# Side-chain preferences at a minibinder interface with a bacterial toxin

The target is a bacterial toxin, or possibly one domain of it. Its site is mostly helical, with aromatic and aliphatic side chains set among asparagines and acidic residues.

Target sequence: MSNYILSEQALDDINRIWIYTAENWSLELADRYYNLIFDEIEYIAANFQMARDFGTVRKDYRCSKVKSHLIFFRITKANEIEVVRVLHERMDIEIRLSE

Starting minibinder, 94 residues: QSIKVQKERQKLKEELKDKMQDYMIDNVVDKKLFDSLDSELKHIVNSSNKYELALEPKLSLLKKIVKKSKLSDGDKDSLIKIMKDIDKKYKKVN

Backbone model:
Amino acid sequence: MSNYILSEQALDDINRIWIYTAENWSLELADRYYNLIFDEIEYIAANFQMARDFGTVRKDYRCSKVKSHLIFFRITKANEIEVVRVLHERMDIEIRLSE
Amino acid sequence: QSIKVQKERQKLKEELKDKMQDYMIDNVVDKKLFDSLDSELKHIVNSSNKYELALEPKLSLLKKIVKKSKLSDGDKDSLIKIMKDIDKKYKKVN
């Protein structure tokens, strides 16, 4: 339905969040959080042109928040986004985005 | 992803479960340890998501569980080898 691409780093970020949540909380919470992250990615892809809810971090990078994590994305085409990272809000965002 | 790729990935998840269970049935005599590991294995392999979770994070979690368990080093190595063999097959699926 909505066009988006996940970078390898973003997919790795999401997978690591699932693992962390499963280890420290429960598989049920890990699955729920995984779904919330992808729900928000689909929301961004459907709504990025009305970008009032999205912060600006660098030139073309914007972000959206799901619980304690930020989804960083850029617009690649008129109808397409790329999710570049998904990072905990307490991480050093400038350092992590330059990796 | 094609339906063919999704079916092959599901077959590999079932193969992983079956091979680990077969090993555990033959080699893990402590009933409490067996039941705990089997429960974790089934839960992780069969976890249901609205968005399909790839095998790699599930294997990463299973590996951690096996390494932290009270299994002998020989049993840990054998289960990890099963996981590595399945991971290799999974990465070949387009």

Nothing here is measured in a laboratory: both the structures and the effect of each swap are computed.

At the start, binder helix 2 rests against target L27, the following loop reaches target D31, N35, F38, D39 and E42, and helix 3 lies across target N15, W18, I19, E23 and Y34. Each mutant is made from, and compared with, the best design so far, called the working design.

## Helix 2 and the adjoining loop

The first mutant, H43L, is predicted to be harmless but no improvement, and the working design stays unchanged. Binder H43, in helix 2, lies against target L27, whereas leucine only grazes it. A more hydrophobic side chain does not necessarily fit a hydrophobic neighbor more closely.

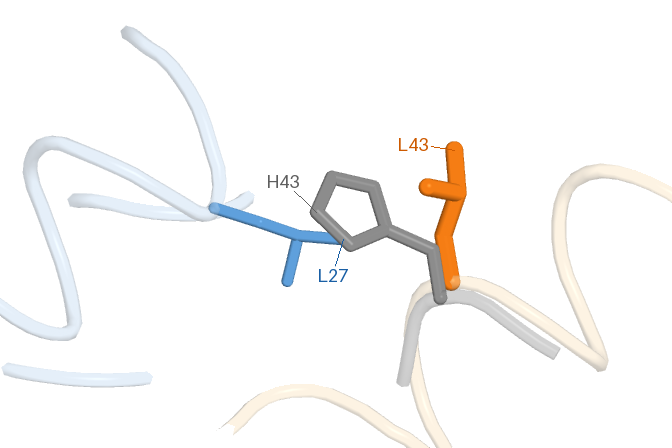
Binder swap H43L beside target L27, with the old side chain gray, the new one orange and the target blue. These views use one predicted model apiece and draw its polar contacts as dashes; the text goes by what most predictions agree on, which may be fewer bonds.

The paired loop swaps K50R and Y51F underperform in silico. Binder K50 forms a salt bridge with target D39 and a backbone hydrogen bond to N35, while binder Y51 sits against target N35, F38, D39 and E42 and hydrogen-bonds to D39. The mutant cannot be placed reliably on the target, and this result alone does not separate the swaps.

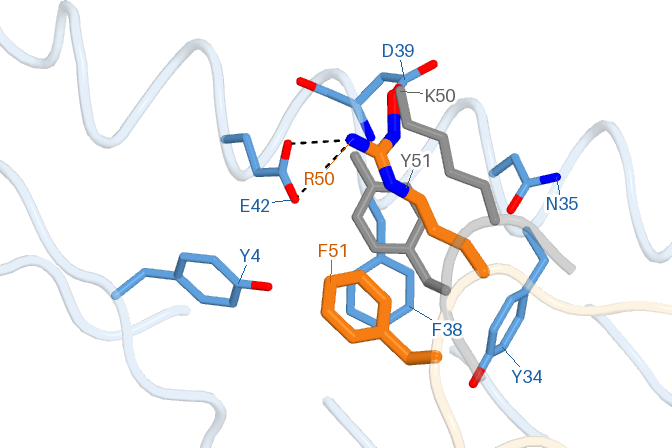
Binder swaps K50R and Y51F near target N35, F38, D39 and E42.

Y51S is disfavored by the calculation. Serine keeps a hydroxyl but lacks the ring that meets target F38, and is probably too short to reach target D39 as tyrosine does. No dependable arrangement of the complex emerges to check this.

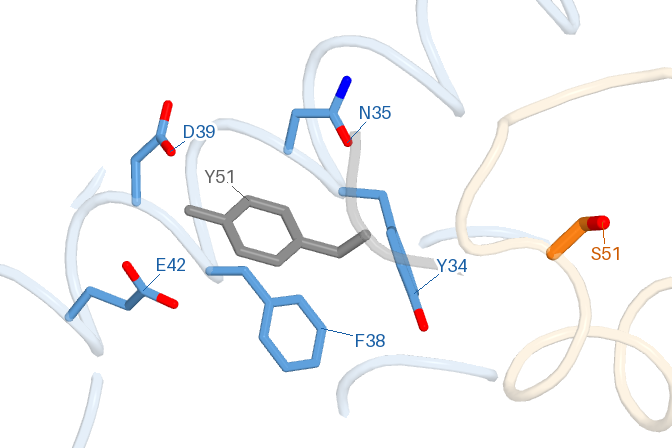
Y51S laid onto the working design's pose, near target N35, F38, D39 and E42.

Y51F alone also underperforms in silico, with its placement uncertain. Phenylalanine retains the ring and removes only the hydroxyl, which suggests that the hydrogen bond to target D39 matters. Together with the serine mutant, this points to a need for both parts of tyrosine.

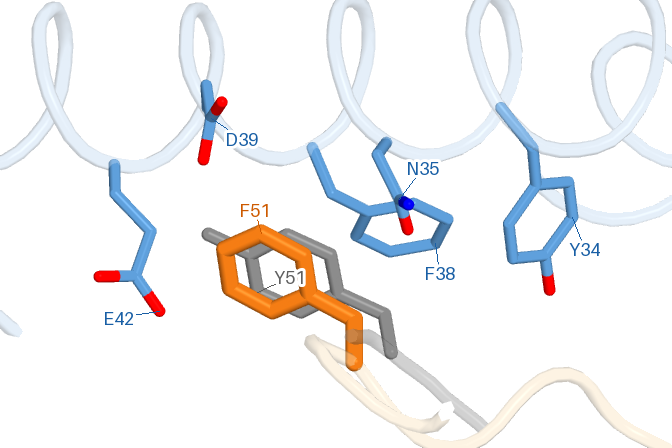
Binder swap Y51F among target Y34, N35, F38, D39 and E42.

S47K is predicted to be harmful. The binder's loop serine only brushes target W18 and D31. Lysine could in principle pair with that aspartate, but the mutant finds no well-defined position, perhaps because the loop accommodates a long side chain poorly.

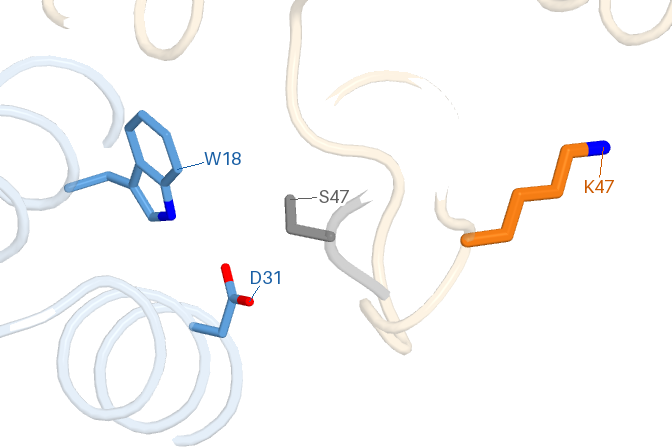
S47K superimposed on the working design's pose, beside target W18 and D31.

## The turn into helix 3

L53P makes essentially no difference to the calculation and is not kept. Proline, early in binder helix 3, meets target W18 and Y34 as leucine does. Among other changes, binder Y51 loses its hydrogen bond to target D39 while binder H43 gains one to target D31, so losses and gains may cancel.

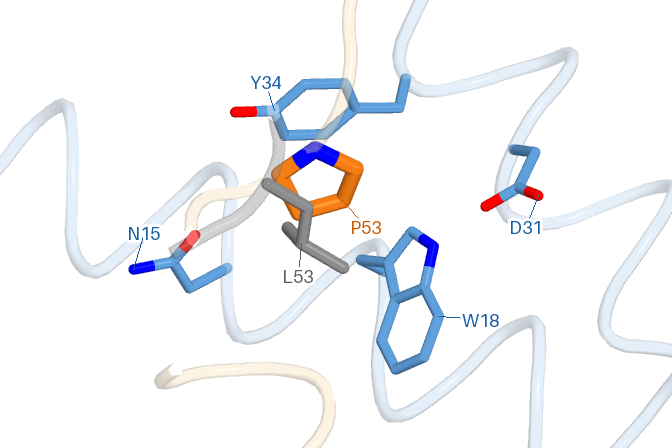
Binder swap L53P with target N15, W18, D31 and Y34.

The loop swap N49G is predicted to be harmless, without displacing the working design. Binder N49 touches and hydrogen-bonds to target D31, whereas glycine merely skims target N35. Binder H43 picks up a hydrogen bond to D31, which may explain why the asparagine is dispensable.

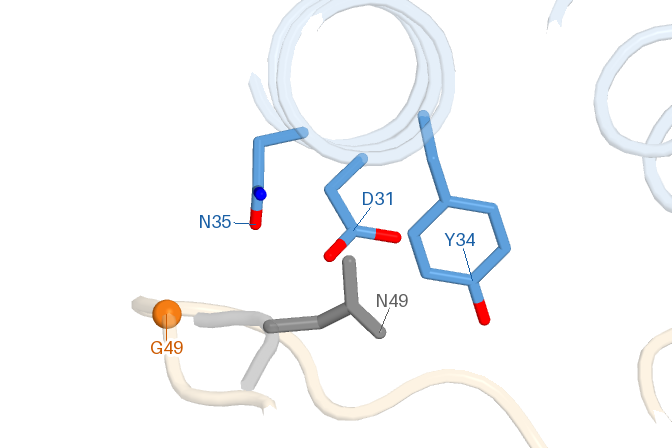
Binder swap N49G near target D31, Y34 and N35.

E52P is strongly favored by the calculation and enters the working design. The glutamate hardly reaches target Y34, and proline makes no persistent target contact, so the benefit appears indirect. Proline restricts the backbone and often suits the first turn of a helix, so it may steady the start of helix 3. Its neighbor L53 gains a backbone hydrogen bond to target Y34 and contact with target F38. Binder H43 replaces N49 in hydrogen-bonding to target D31, while binder I44 leaves target L27 and binder K50 loses its backbone bond to target N35.

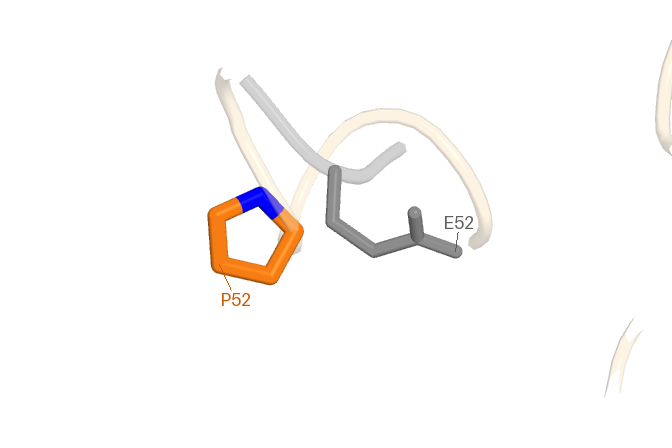
Binder swap E52P, with no target residue near enough to be drawn.

## The loop and its flanking helices

Combining E40I with H43W is predicted to be very harmful. Both original helix 2 residues lean on target L27, and H43 also hydrogen-bonds to target D31. The mutant has no trustworthy bound arrangement. Bulky tryptophan may be unable to reproduce the histidine's polar contact, although neither swap is isolated here.

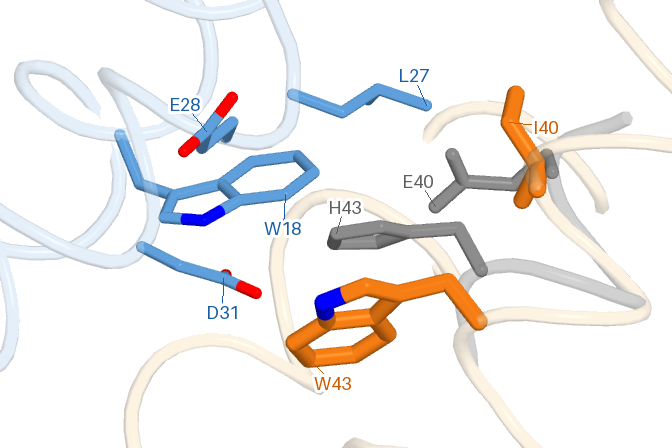
E40I and H43W laid onto the working design's pose, near target W18, L27, E28 and D31.

The mutant carrying Y51R and L61Y underperforms by a wide margin in silico. It replaces both the loop tyrosine at target F38 and D39 and the helix 3 leucine lying against target W18 and E23. Its position on the target is unresolved, and either change could be responsible.

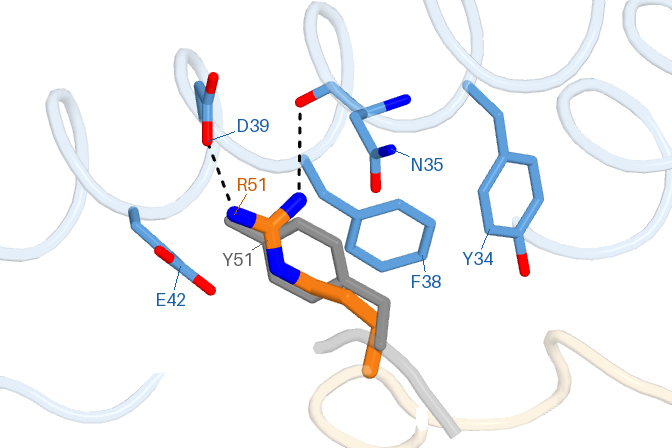
Binder swap Y51R with target Y34, N35, F38, D39 and E42.

The calculation strongly disfavors E56Q. Binder E56, in helix 3, hydrogen-bonds to target N15, but glutamine holds no lasting contact despite its similar size. Binder L53 and A54 also lose their backbone bonds to target Y34, which binder P52 takes up, and L53 leaves target F38. The carboxylate may therefore help seat this end of the helix.

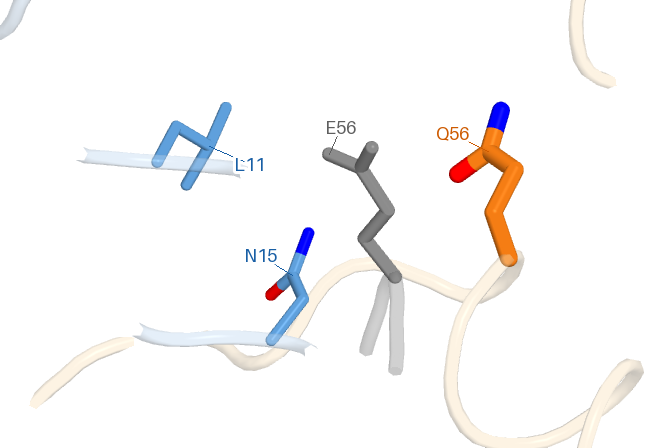
Binder swap E56Q beside target L11 and N15.

On its own, Y51R is predicted to be very harmful, so this swap can cause a large loss without L61Y. Arginine seems a natural partner for target D39 and E42, yet no reliable complex results. Charge apparently cannot replace the tyrosine's fit against target N35 and F38.

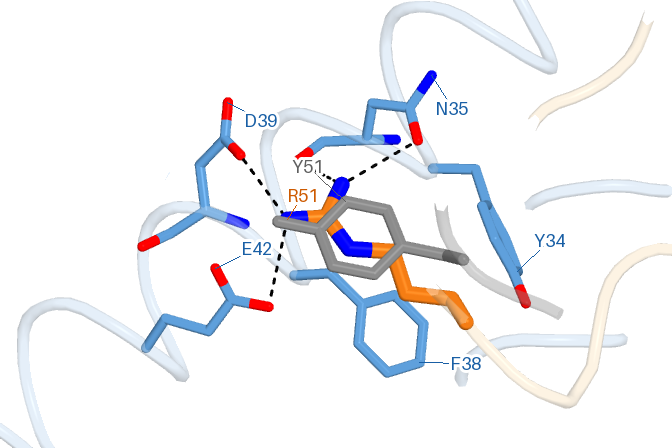
Binder swap Y51R near target N35, F38, D39 and E42.

Together, E56D and L61V are heavily disfavored by the calculation. Each preserves chemical character but shortens a helix 3 side chain, so aspartate may fall short of target N15, and valine of target W18 and E23. Both also suit helices less well. With the placement uncertain, their contributions cannot be separated.

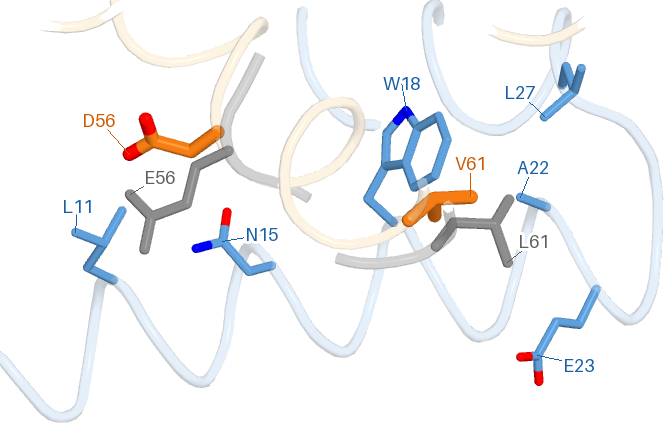
Binder swaps E56D and L61V near target N15, W18, A22 and E23.

## The face of helix 3 and its surroundings

A54S is predicted to be helpful and joins E52P in the working design. Like alanine, serine rests against target Y34 and makes a backbone hydrogen bond to it. The unchanged contacts do not explain the gain.

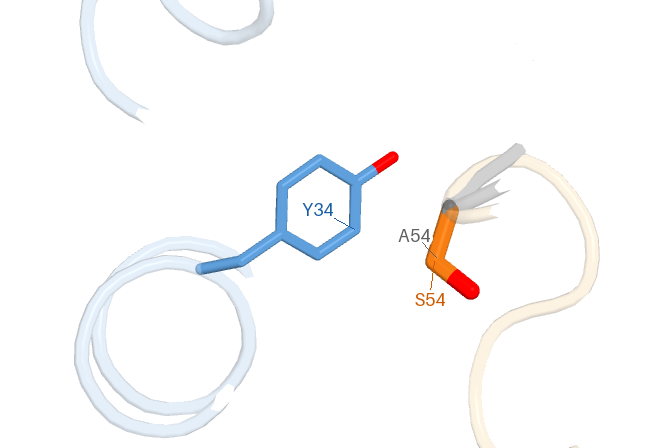
Binder swap A54S beside target Y34.

S60L underperforms severely in silico. Binder S60 scarcely meets target I19, and leucine makes fuller contact with it, but the binder shifts. Its H43 loses the hydrogen bond to target D31, and its L53 loses both the backbone bond to target Y34 and contact with F38. New hydrogen bonds from binder N49 and P52 apparently do not compensate.

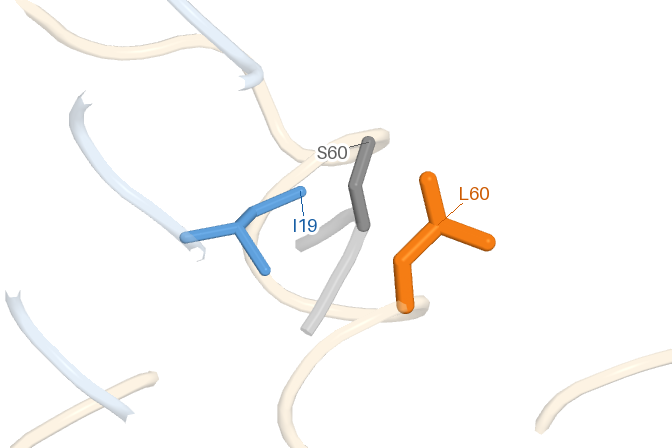
Binder swap S60L beside target I19.

Pairing Y51R with E56Q is strongly disfavored by the calculation, as each swap was separately. Here arginine does form salt bridges with target D39 and E42, hydrogen-bonds to N35 and touches F38. However, binder K50 loses its own bridge to D39, suggesting competition for that acid. Binder position 56 has only glancing contact with target N15 before and after. Added salt bridges thus need not mean stronger predicted binding.

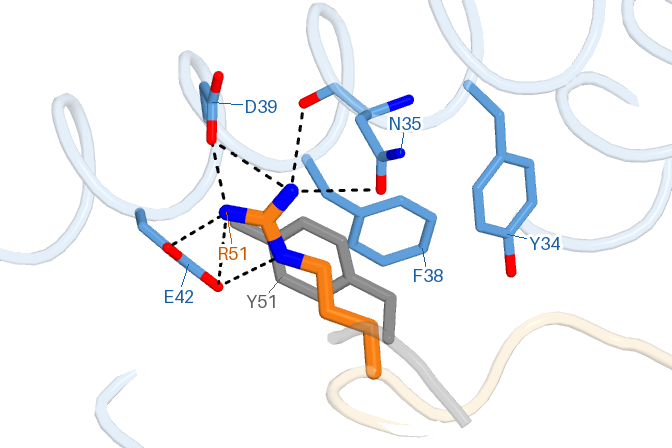
Binder swap Y51R among target Y34, N35, F38, D39 and E42.

L53Q is predicted to be harmful. Leucine contacts target F38 and bonds through its backbone to target Y34, whereas glutamine settles against W18 and Y34 as the binder moves. Binder S54 loses its hold on Y34, and binder N49 replaces H43 at target D31. Since proline was tolerated in the starting design, this aromatic patch may prefer a nonpolar partner.

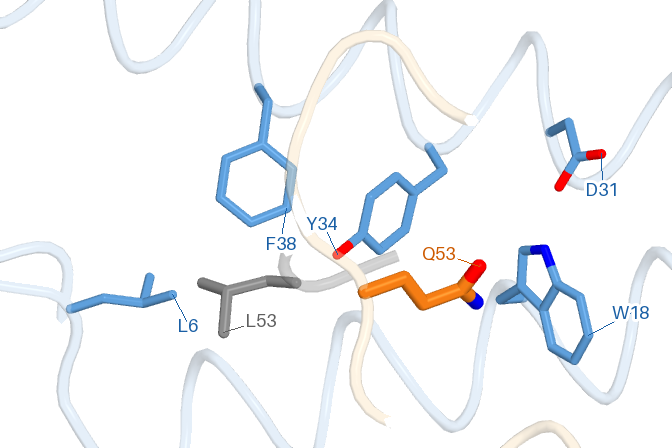
Binder swap L53Q with target L6, W18, D31, Y34 and F38.

The combination of E40I and S60L outperforms the working design in silico, and both swaps are carried forward. Binder E40 only skirts target W18 and L27, while isoleucine lies against L27, a sensible hydrophobic match. Binder L60 now meets target N15 instead of I19. Binder E56 gains a hydrogen bond to N15, and binder P57 gains contact with target Y34.

Because S60L alone does so poorly in the same background, its effect evidently depends on position 40. The isoleucine may hold the binder where the leucine fits, but E40I is never tested alone.

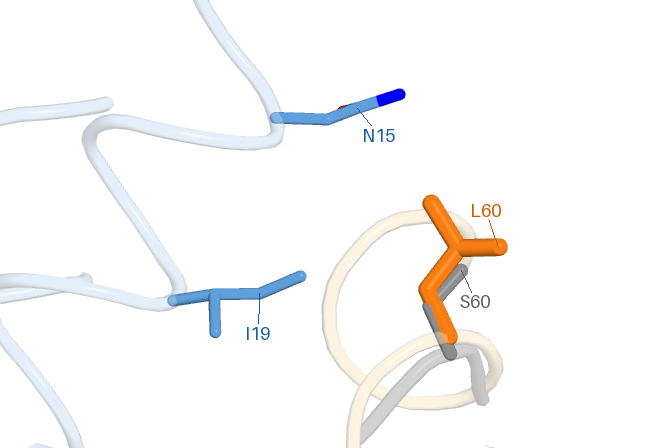
Binder swap S60L near target N15 and I19.

The reversal S54A is neutral in the calculation, so serine stays. Both residues keep the same contact and backbone hydrogen bond with target Y34. Serine's earlier advantage seems to depend on the surrounding sequence.

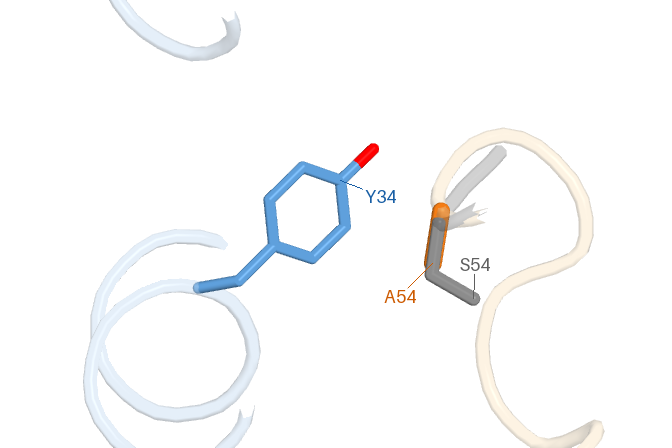
Binder swap S54A beside target Y34.

## The interface as a whole

The best design of the series carries E40I, E52P, A54S and S60L. It far outperforms the starting design in silico, and its interface is predicted with confidence.

Final sequence: QSIKVQKERQKLKEELKDKMQDYMIDNVVDKKLFDSLDSILKHIVNSSNKYPLSLEPKLLLLKKIVKKSKLSDGDKDSLIKIMKDIDKKYKKVN

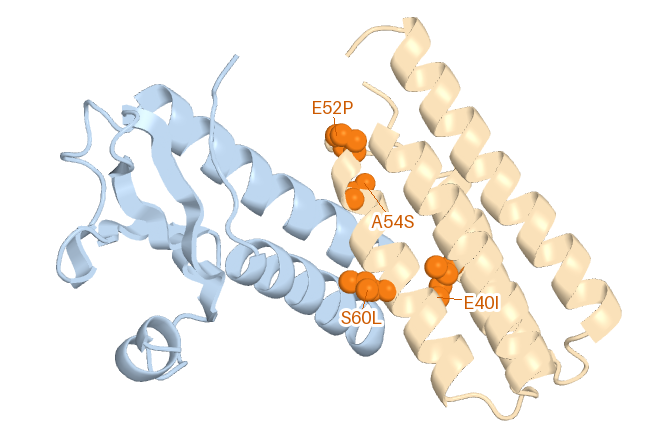
The final complex, with the target pale blue, the binder pale orange and side chains that differ from the start as orange spheres.

In the binder's loop, the predictions favor tyrosine at 51, which offers a ring to target F38 and a hydrogen bond to target D39, beside the salt bridge from binder K50. Helix 3 does best with proline at 52, a nonpolar residue at 53 and a small one at 54, presenting its backbone to target Y34. Glutamate is preferred at 56, opposite target N15. Binder P57, K58 and L61 cover target W18, while K58 and K64 pair with target D31 and E23 respectively, although none of these positions is varied alone. In helix 2, H43 links target L27 and D31, and isoleucine at 40 is favored together with leucine at 60 in helix 3.

The predictions disfavor serine, phenylalanine or arginine at binder position 51, lysine at 47, glutamine at 53 or 56, and leucine at 60 without isoleucine at 40. They also disfavor E40I with H43W, and E56D with L61V. Overall, they favor added contact when it leaves the loop tyrosine in place and the start of helix 3 seated against target Y34 and F38.